The target is a cAMP-binding protein from Cyanophyceae.

Target sequence: MYSTNRPVNSSFSQNPNNTSSSSLPQRLFTRREVIPPRNDVLWRIERGAVRTLTWSEDGAFITLGYWGPGDLVGYPLSRVKPYQIECLTSVEVSVLPPQMWHQDVEALVSHIQQSEELLSIVHRKPISLRLWQFLVWLSEKFGREVEQGKLIDLNVTHQEMAEVLNTTRVTVTRLLQQFEDEQALVRHKRRIIIRLPNKDGRK

Starting binder sequence: DDDDDDDDDDRRRFRRLRRNSSSRSRRFRRFLERNLPNLRRLARGGGGEDAAELLIQMVQYLADYLLDYLLDEDDDDDD

In silico complex, binder last:
């Protein structure tokens, strides 16, 4: 099952209705599209997933976060330059002008908490624990239950994992194979299923 | 009054840990410990433009901290 994801370039709504998110201006983006660099709005993700990223002077990408439905992203949330919002799937967003930001304070608090969680994960040593906890985190944020465990319902390439975990693609590939050999995860059609832990033995 | 002795030991230990960590890590942790509960209370109360502006500043600061931490894995002692 795959989403149809044509951007709707000429459709717009200029009717700022007063209360509902369905009345906010909407934008559609496709996988790998960059959400426009605007200093005067926040974007609320209604469907799909994006990442926020920057890059160092040598061109290495640095992932700042992964964001899904209900989350806010946007240039006003960052003092980091450069700052880019890349769509990982087809994405639908609502456009929030500054006078509406206070109405979404819980999403701002959630943004801080999710950033702290990611920071905690990227601090882990050794790298195998770091990768494992990142996969668990993705399964909690973008996962759904299936018979074999919890499916991470997001395609993240090995290179993209390496970028967030500050390691190499080869190391990620090797560790994923190790986790699969240990039956901690199963791979299916480029998706990862986290096996449920033993119900009796672990918290 | 005698409860203050344990607080002194915790402050001494905390100072020692602070000396062994980067100043940005200590500043960020302290910022969170002091501000997140109040911001949640403000968010629940519908705190208006002031709450949103402060939260946005906190998100900006956190993003800067995360970037700095990702780029600088080793503690450096020179500053």
């Amino acid at each position: 099952m795959y989403s149809t994801n044509r951007p709707v370039n000429s459709s717009f709504s200029q009717n700022p209705n007063n209360t509902s998110s369905s009345s906010l201006p909407q934008r559609l983006f496709t996988r790998r599209e960059v959400i426009p660099p605007r200093n005067d709005v926040l974007w609320r993700i209604e469907r799909g997933a994006v990442r926020t990223l920057t890059w160092s002077e040598d061109g290495a990408f640095i992932t700042l976060g992964y964001w899904g439905p209900g989350d806010l992203v946007g240039y006003p949330l960052s003092r980091v330059k450069p700052y880019q919002i890349e769509c990982l799937t087809s994405v639908e967003v609502s456009v929030l002008p500054p006078q509406m930001w206070h109405q979404d304070v819980e999403a701002l608090v959630s943004h801080i908490q999710q950033s702290e969680e990611l920071l905690s994960i990227v601090h882990r040593k050794p790298i195998s624990l770091r990768l494992w906890q990142f996969l668990v985190w993705l399964s909690e944020k973008f996962g759904r239950e299936v018979e074999q465990g919890k499916l991470i319902d997001l395609n993240v390439t090995h290179q993209e994992m390496a970028e967030v975990l500050n390691t190499t693609r080869v190391t990620v590939t090797r560790l994923l194979q190790q986790f699969e050999d240990e039956q901690a995860l199963v791979r299916h059609k480029r998706r990862i299923i986290i096996r449920l832990p033993n119900k009796d033995g672990r918290k | 009054d005698d409860d203050d002795d344990d607080d002194d030991d915790d402050r001494r230990r905390f100072r020692r840990l602070r000396r062994n960590s980067s100043s940005r890590s200590r500043r960020f942790r302290r910022f969170l410990e002091r501000n997140l509960p109040n911001l949640r209370r403000l968010a629940r109360g519908g705190g208006g433009e002031d709450a949103a502006e402060l939260l946005i500043q906190m998100v900006q600061y956190l993003a800067d901290y995360l970037l700095d931490y990702l780029l600088d894995e080793d503690d450096d002692d020179d500053d």

Nothing here is measured in a lab: every structure and outcome is a computational prediction.

## Mutant 1: L55V/L66I

The sequence containing L55V/L66I is predicted to bind more loosely than the starting design, which remains the incumbent. Both replacements put β-branched side chains in the binder's second helix. Neither design can be placed reliably on the target, so contacts offer no explanation.

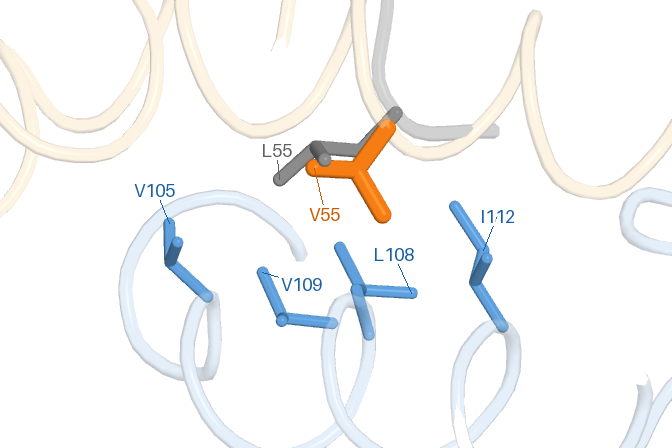
L55V with target V105, L108, V109 and I112, showing the old side chain in gray, the new in orange and target residues in blue. Here and below, any dashes link polar atoms that lie close in one sampled model; the text follows the consensus of the predictions, so the two can differ.

## Mutant 2: Q60E

The Q60E variant's predicted engagement with the target fades. A neutral amide in the second helix becomes a negative charge, but without a dependable model of either complex, the cause is unclear. The starting design stays.

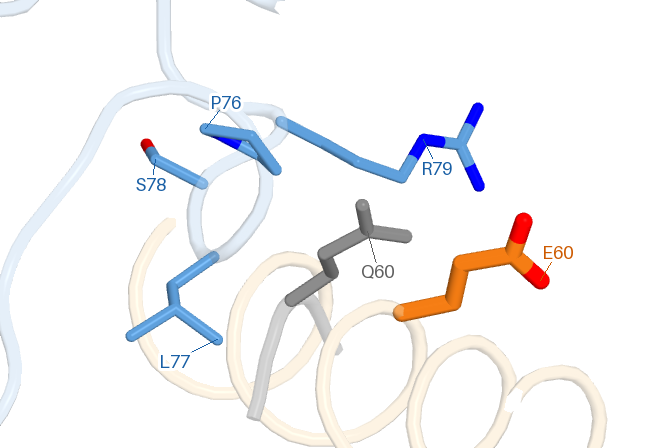
Q60E with target P76, L77, S78 and R79.

## Mutant 3: L67V

L67V is expected to improve binding greatly. The binder now takes a well-defined position, with V67, on its second helix, resting against target I62 and V80. Valine's shorter side chain may fit this hydrophobic patch better than leucine's. This mutant becomes the incumbent.

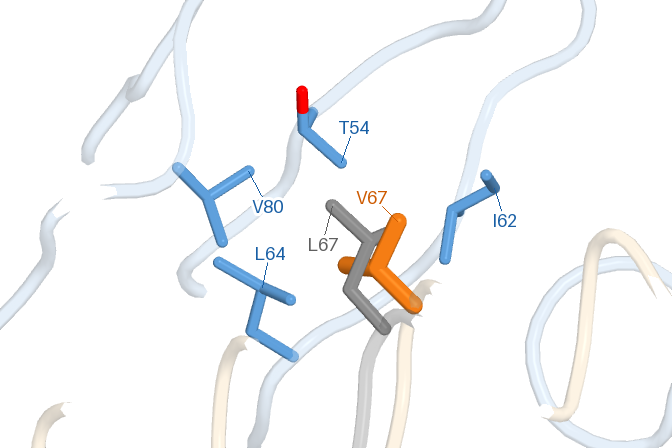
L67V with target T54, I62, L64 and V80.

## Mutant 4: D2N/L32M/D64I

With D2N/L32M/D64I in place, modelled binding is weaker than for the incumbent. Binder I64 still touches target R79 but cannot form aspartate's salt bridge. In the first helix, M32 keeps target I112 and loses E116, while loop position 2 has no lasting contact either way.

The binder also shifts, breaking its R29 salt bridge to target E116 and its L36 contact with target Q113. The lost charge pairs may explain the decline, and the replacements are dropped.

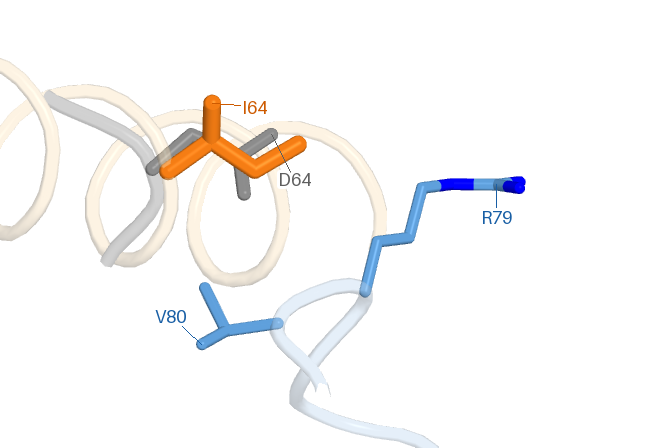
D64I with target R79 and V80.

## Mutant 5: R19D/L55W/I56F

The complex bearing R19D/L55W/I56F is predicted to be far looser than the incumbent's, and has no reliable arrangement. In the incumbent, which stays, R19 makes no consistent contact, L55 meets target V105, L108, V109 and I112, and I56 meets target L77, W101 and L108. Aromatic rings may be too bulky for this hydrophobic surface.

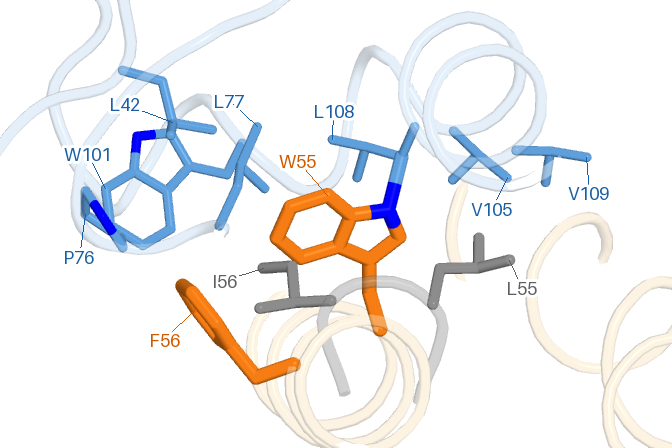
L55W/I56F with target residues including L77, W101, V105, L108 and V109.

## Mutant 6: D2N/R11T/Q60V

Predictions for D2N/R11T/Q60V suggest much poorer binding, so the incumbent stands. Binder D2 and R11 have no regular partners, but Q60 lies along target L77, S78 and R79, hydrogen bonding to R79 and the P76 backbone. Valine's side chain cannot make those bonds, which may be why the binder loses its defined position.

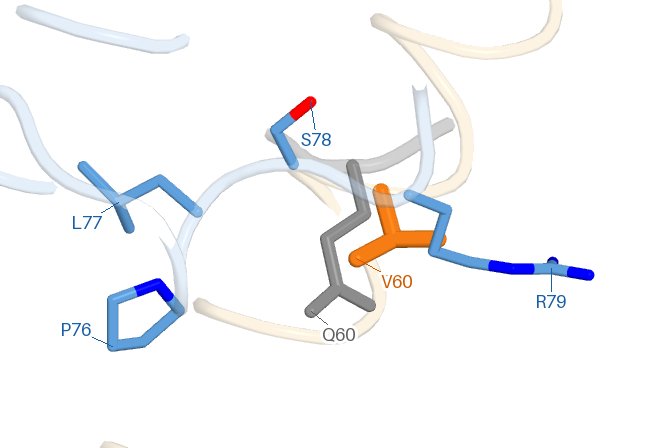
Q60V with target P76, L77, S78 and R79.

## Mutant 7: R40Y/L62R/Y69L

The sequence containing R40Y/L62R/Y69L is predicted to bind far more loosely, with no trustworthy placement. In the incumbent, R40 forms a salt bridge with target E106, L62 sits against target I112 and S115, and Y69 covers target V122 and H123. Removing a charge pair or burying arginine could each be costly, but the effects cannot be separated here. None is kept.

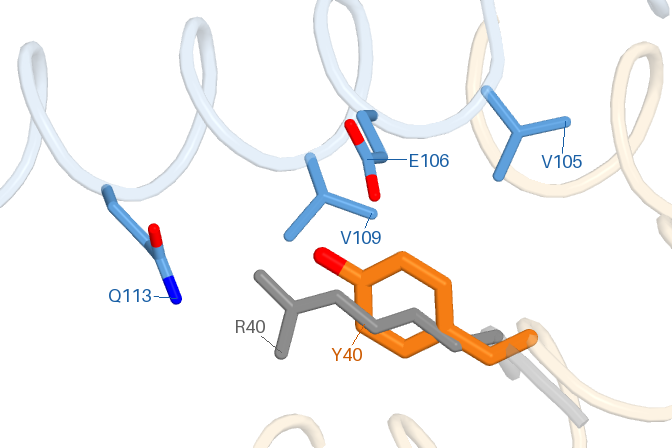
R40Y with target V105, E106, V109 and Q113.

## Mutant 8: L32I/V59I

The L32I/V59I variant's predicted engagement intensifies. On the second helix, I59 retains target L77, H111 and I112 and also reaches L108. Binder I32 keeps target I112 but leaves E116, and the binder shifts. The extra carbon at 59 plausibly fills hydrophobic space, although neither replacement is tested alone. Both enter the incumbent.

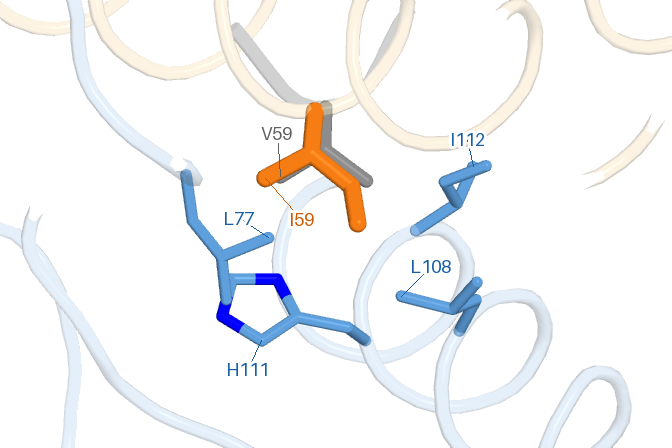
V59I with target L77, L108, H111 and I112.

## Mutant 9: Y69R

Y69R is expected to weaken binding. Late in the second helix, tyrosine lies against target V122 and H123, whereas arginine touches only H123, adding a hydrogen bond to it. This spot may prefer an uncharged, largely hydrophobic side chain. Tyrosine stays.

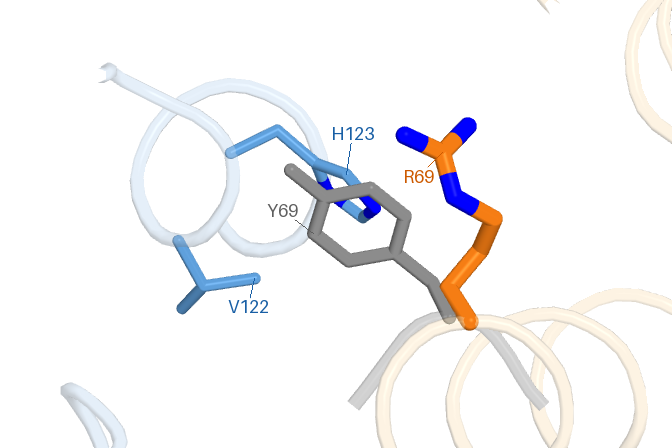
Y69R with target V122 and H123.

## Mutant 10: L55R/Y65V

With L55R/Y65V in place, computed binding is far weaker than for the incumbent, and the arrangement becomes uncertain. Binder L55 normally nestles among target L108, V109 and I112, probably a poor home for a charge. Valine may also fall short of target L119 and H123, which Y65 reaches. Both replacements are discarded.

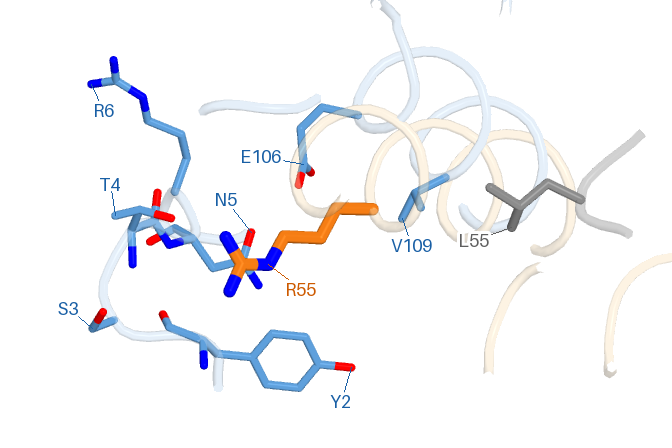
L55R, overlaid on the earlier design's pose, with target residues including R6, E106 and V109.

## Mutant 11: S25L

The complex bearing S25L is predicted to be tighter than the incumbent's. Serine, on the first helix, has no persistent contact, while leucine reaches target L119, S120 and H123. Binder R29 also gains packing against target E116. The larger nonpolar side chain appears to extend the interface, and L25 joins the incumbent.

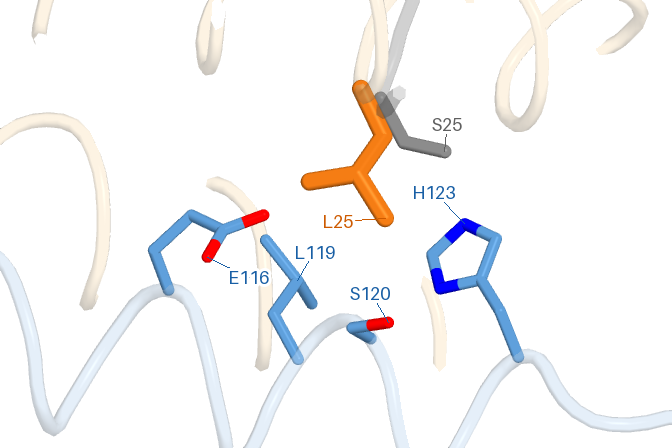
S25L, with the earlier binder overlaid on the mutant's pose, beside target E116, L119, S120 and H123.

## Mutant 12: L36T/L55E/Q60H

Predictions for L36T/L55E/Q60H suggest much poorer binding, with no dependable complex. Binder L36 and L55 both lean on target V109, so polar replacements probably suit them badly. Histidine may also miss glutamine's hydrogen bonds to target P76 and R79. The incumbent is unchanged.

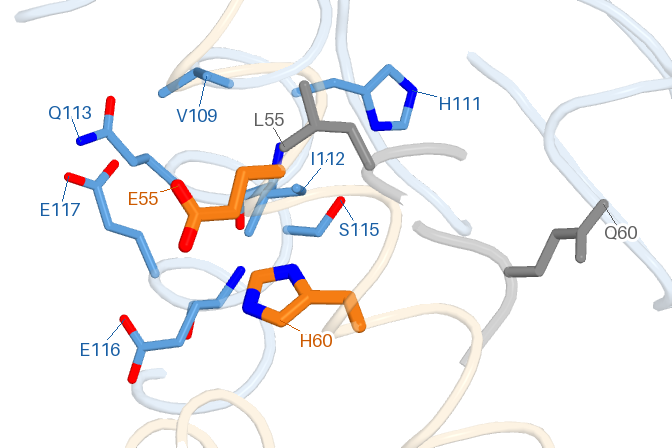
L55E/Q60H, overlaid on the earlier design's pose, with target residues including V109, H111, I112 and E116.

## Mutant 13: Y69L

The sequence containing Y69L is predicted to bind about as tightly as the incumbent. Leucine keeps target H123 but loses V122, and binder E49 leaves target H102. An aromatic ring thus seems optional, which points toward the other replacements as the trouble in mutant 7. The incumbent retains Y69.

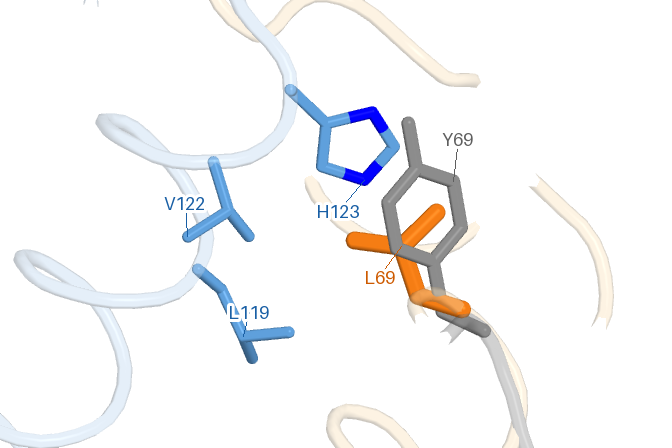
Y69L with target L119, V122 and H123.

## Mutant 14: Y69N

The Y69N variant's predicted engagement fades. Asparagine holds neither target V122 nor H123, and binder R40 loses its packing against target E106. Given that leucine is tolerated and arginine does worse, position 69 seems to need nonpolar bulk. Y69 stays again.

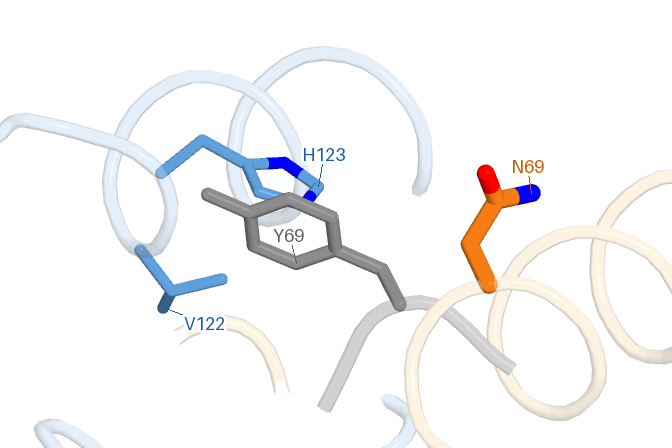
Y69N with target V122 and H123.

## Mutant 15: L66H

L66H is expected to leave binding about as it is. Histidine preserves this second-helix position's contacts with target L64 and L119 and adds L118. Meanwhile, target I62 trades binder V67 and L71 for L70. These gains and losses may cancel, and the incumbent keeps leucine.

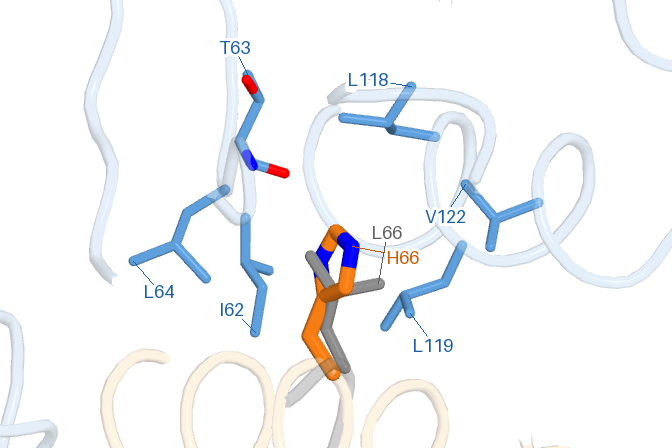
L66H with target I62, T63, L64, L118, L119 and V122.

## Mutant 16: L36K/I56P/M58T

With L36K/I56P/M58T in place, modelled binding is far weaker than for the incumbent, and no clear placement emerges. The original residues all make hydrophobic contacts: L36 with target V109, I56 with target L77, W101 and L108, and M58 with target I112. Lysine and threonine add polarity, while proline probably disrupts the second helix. None carries forward.

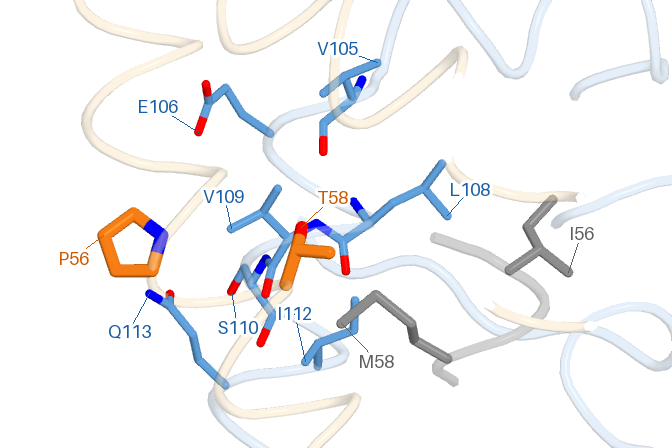
I56P/M58T, overlaid on the earlier design's pose, with target residues including V105, L108, V109 and I112.

## Mutant 17: R29Q/I32V/L66H

The complex bearing R29Q/I32V/L66H is predicted to be tighter than the incumbent's. Binder Q29 gives up the salt bridge to target E116 but stays against it and hydrogen bonds to S120. Binder V32 touches target I112 and E116, as I32 does in the incumbent. Binder H66 keeps target L64 and L119 and adds a hydrogen bond to the T63 backbone, while target I62 gains binder L70 and loses V67.

Since L66H alone changes little, the gain presumably involves the first-helix replacements, on their own or together with histidine. All three are kept.

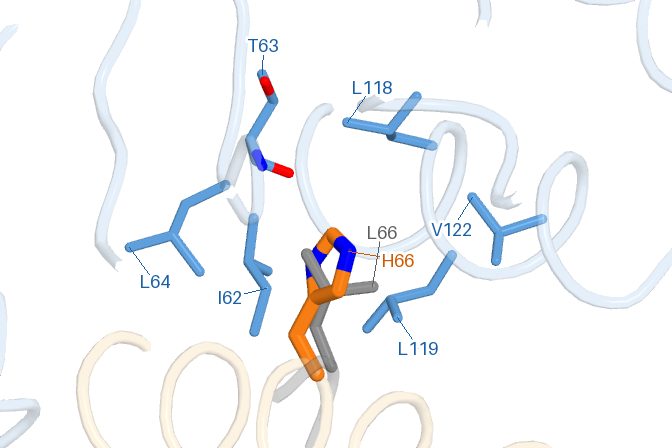
L66H in this mutant, with target I62, T63, L64, L118, L119 and V122.

## What this target wants

The best design overall carries S25L/R29Q/L32V/V59I/L66H/L67V and is predicted to bind far better than the start.

Its sequence: DDDDDDDDDDRRRFRRLRRNSSSRLRRFQRFVERNLPNLRRLARGGGGEDAAELLIQMIQYLADYHVDYLLDEDDDDDD

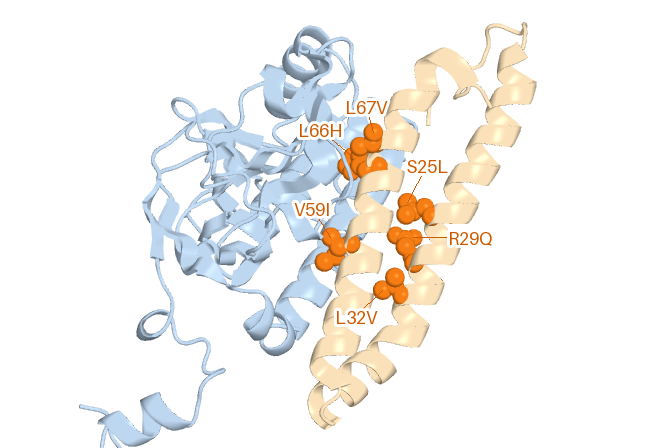
The whole final complex, with the target in pale blue, the binder in pale orange and side chains that differ from the start as orange spheres.

The predictions favor a hydrophobic center in which binder L55, I56, M58, I59 and L62, flanked by V32 and L36, cover the surface around target L77, L108, V109 and I112. Single replacements give the clearest evidence beyond that center: compact valine at 67 beside target V80, leucine at 25 against target L119 and H123, and tyrosine or leucine at 69.

The favored polar residues have specific partners. Binder Q60 and H66 hydrogen bond to the target backbone at P76 and T63, binder Q29 and Y65 bond to target S120 and H123, and binder R40 pairs with target E106.

The predictions disfavor arginine or asparagine at binder position 69, and every mutant replacing Q60 fares worse. Charges or large rings in the hydrophobic center, proline in the second helix, and the loss of R40, D64 or Y65 also look best avoided, though those warnings rest on combined replacements.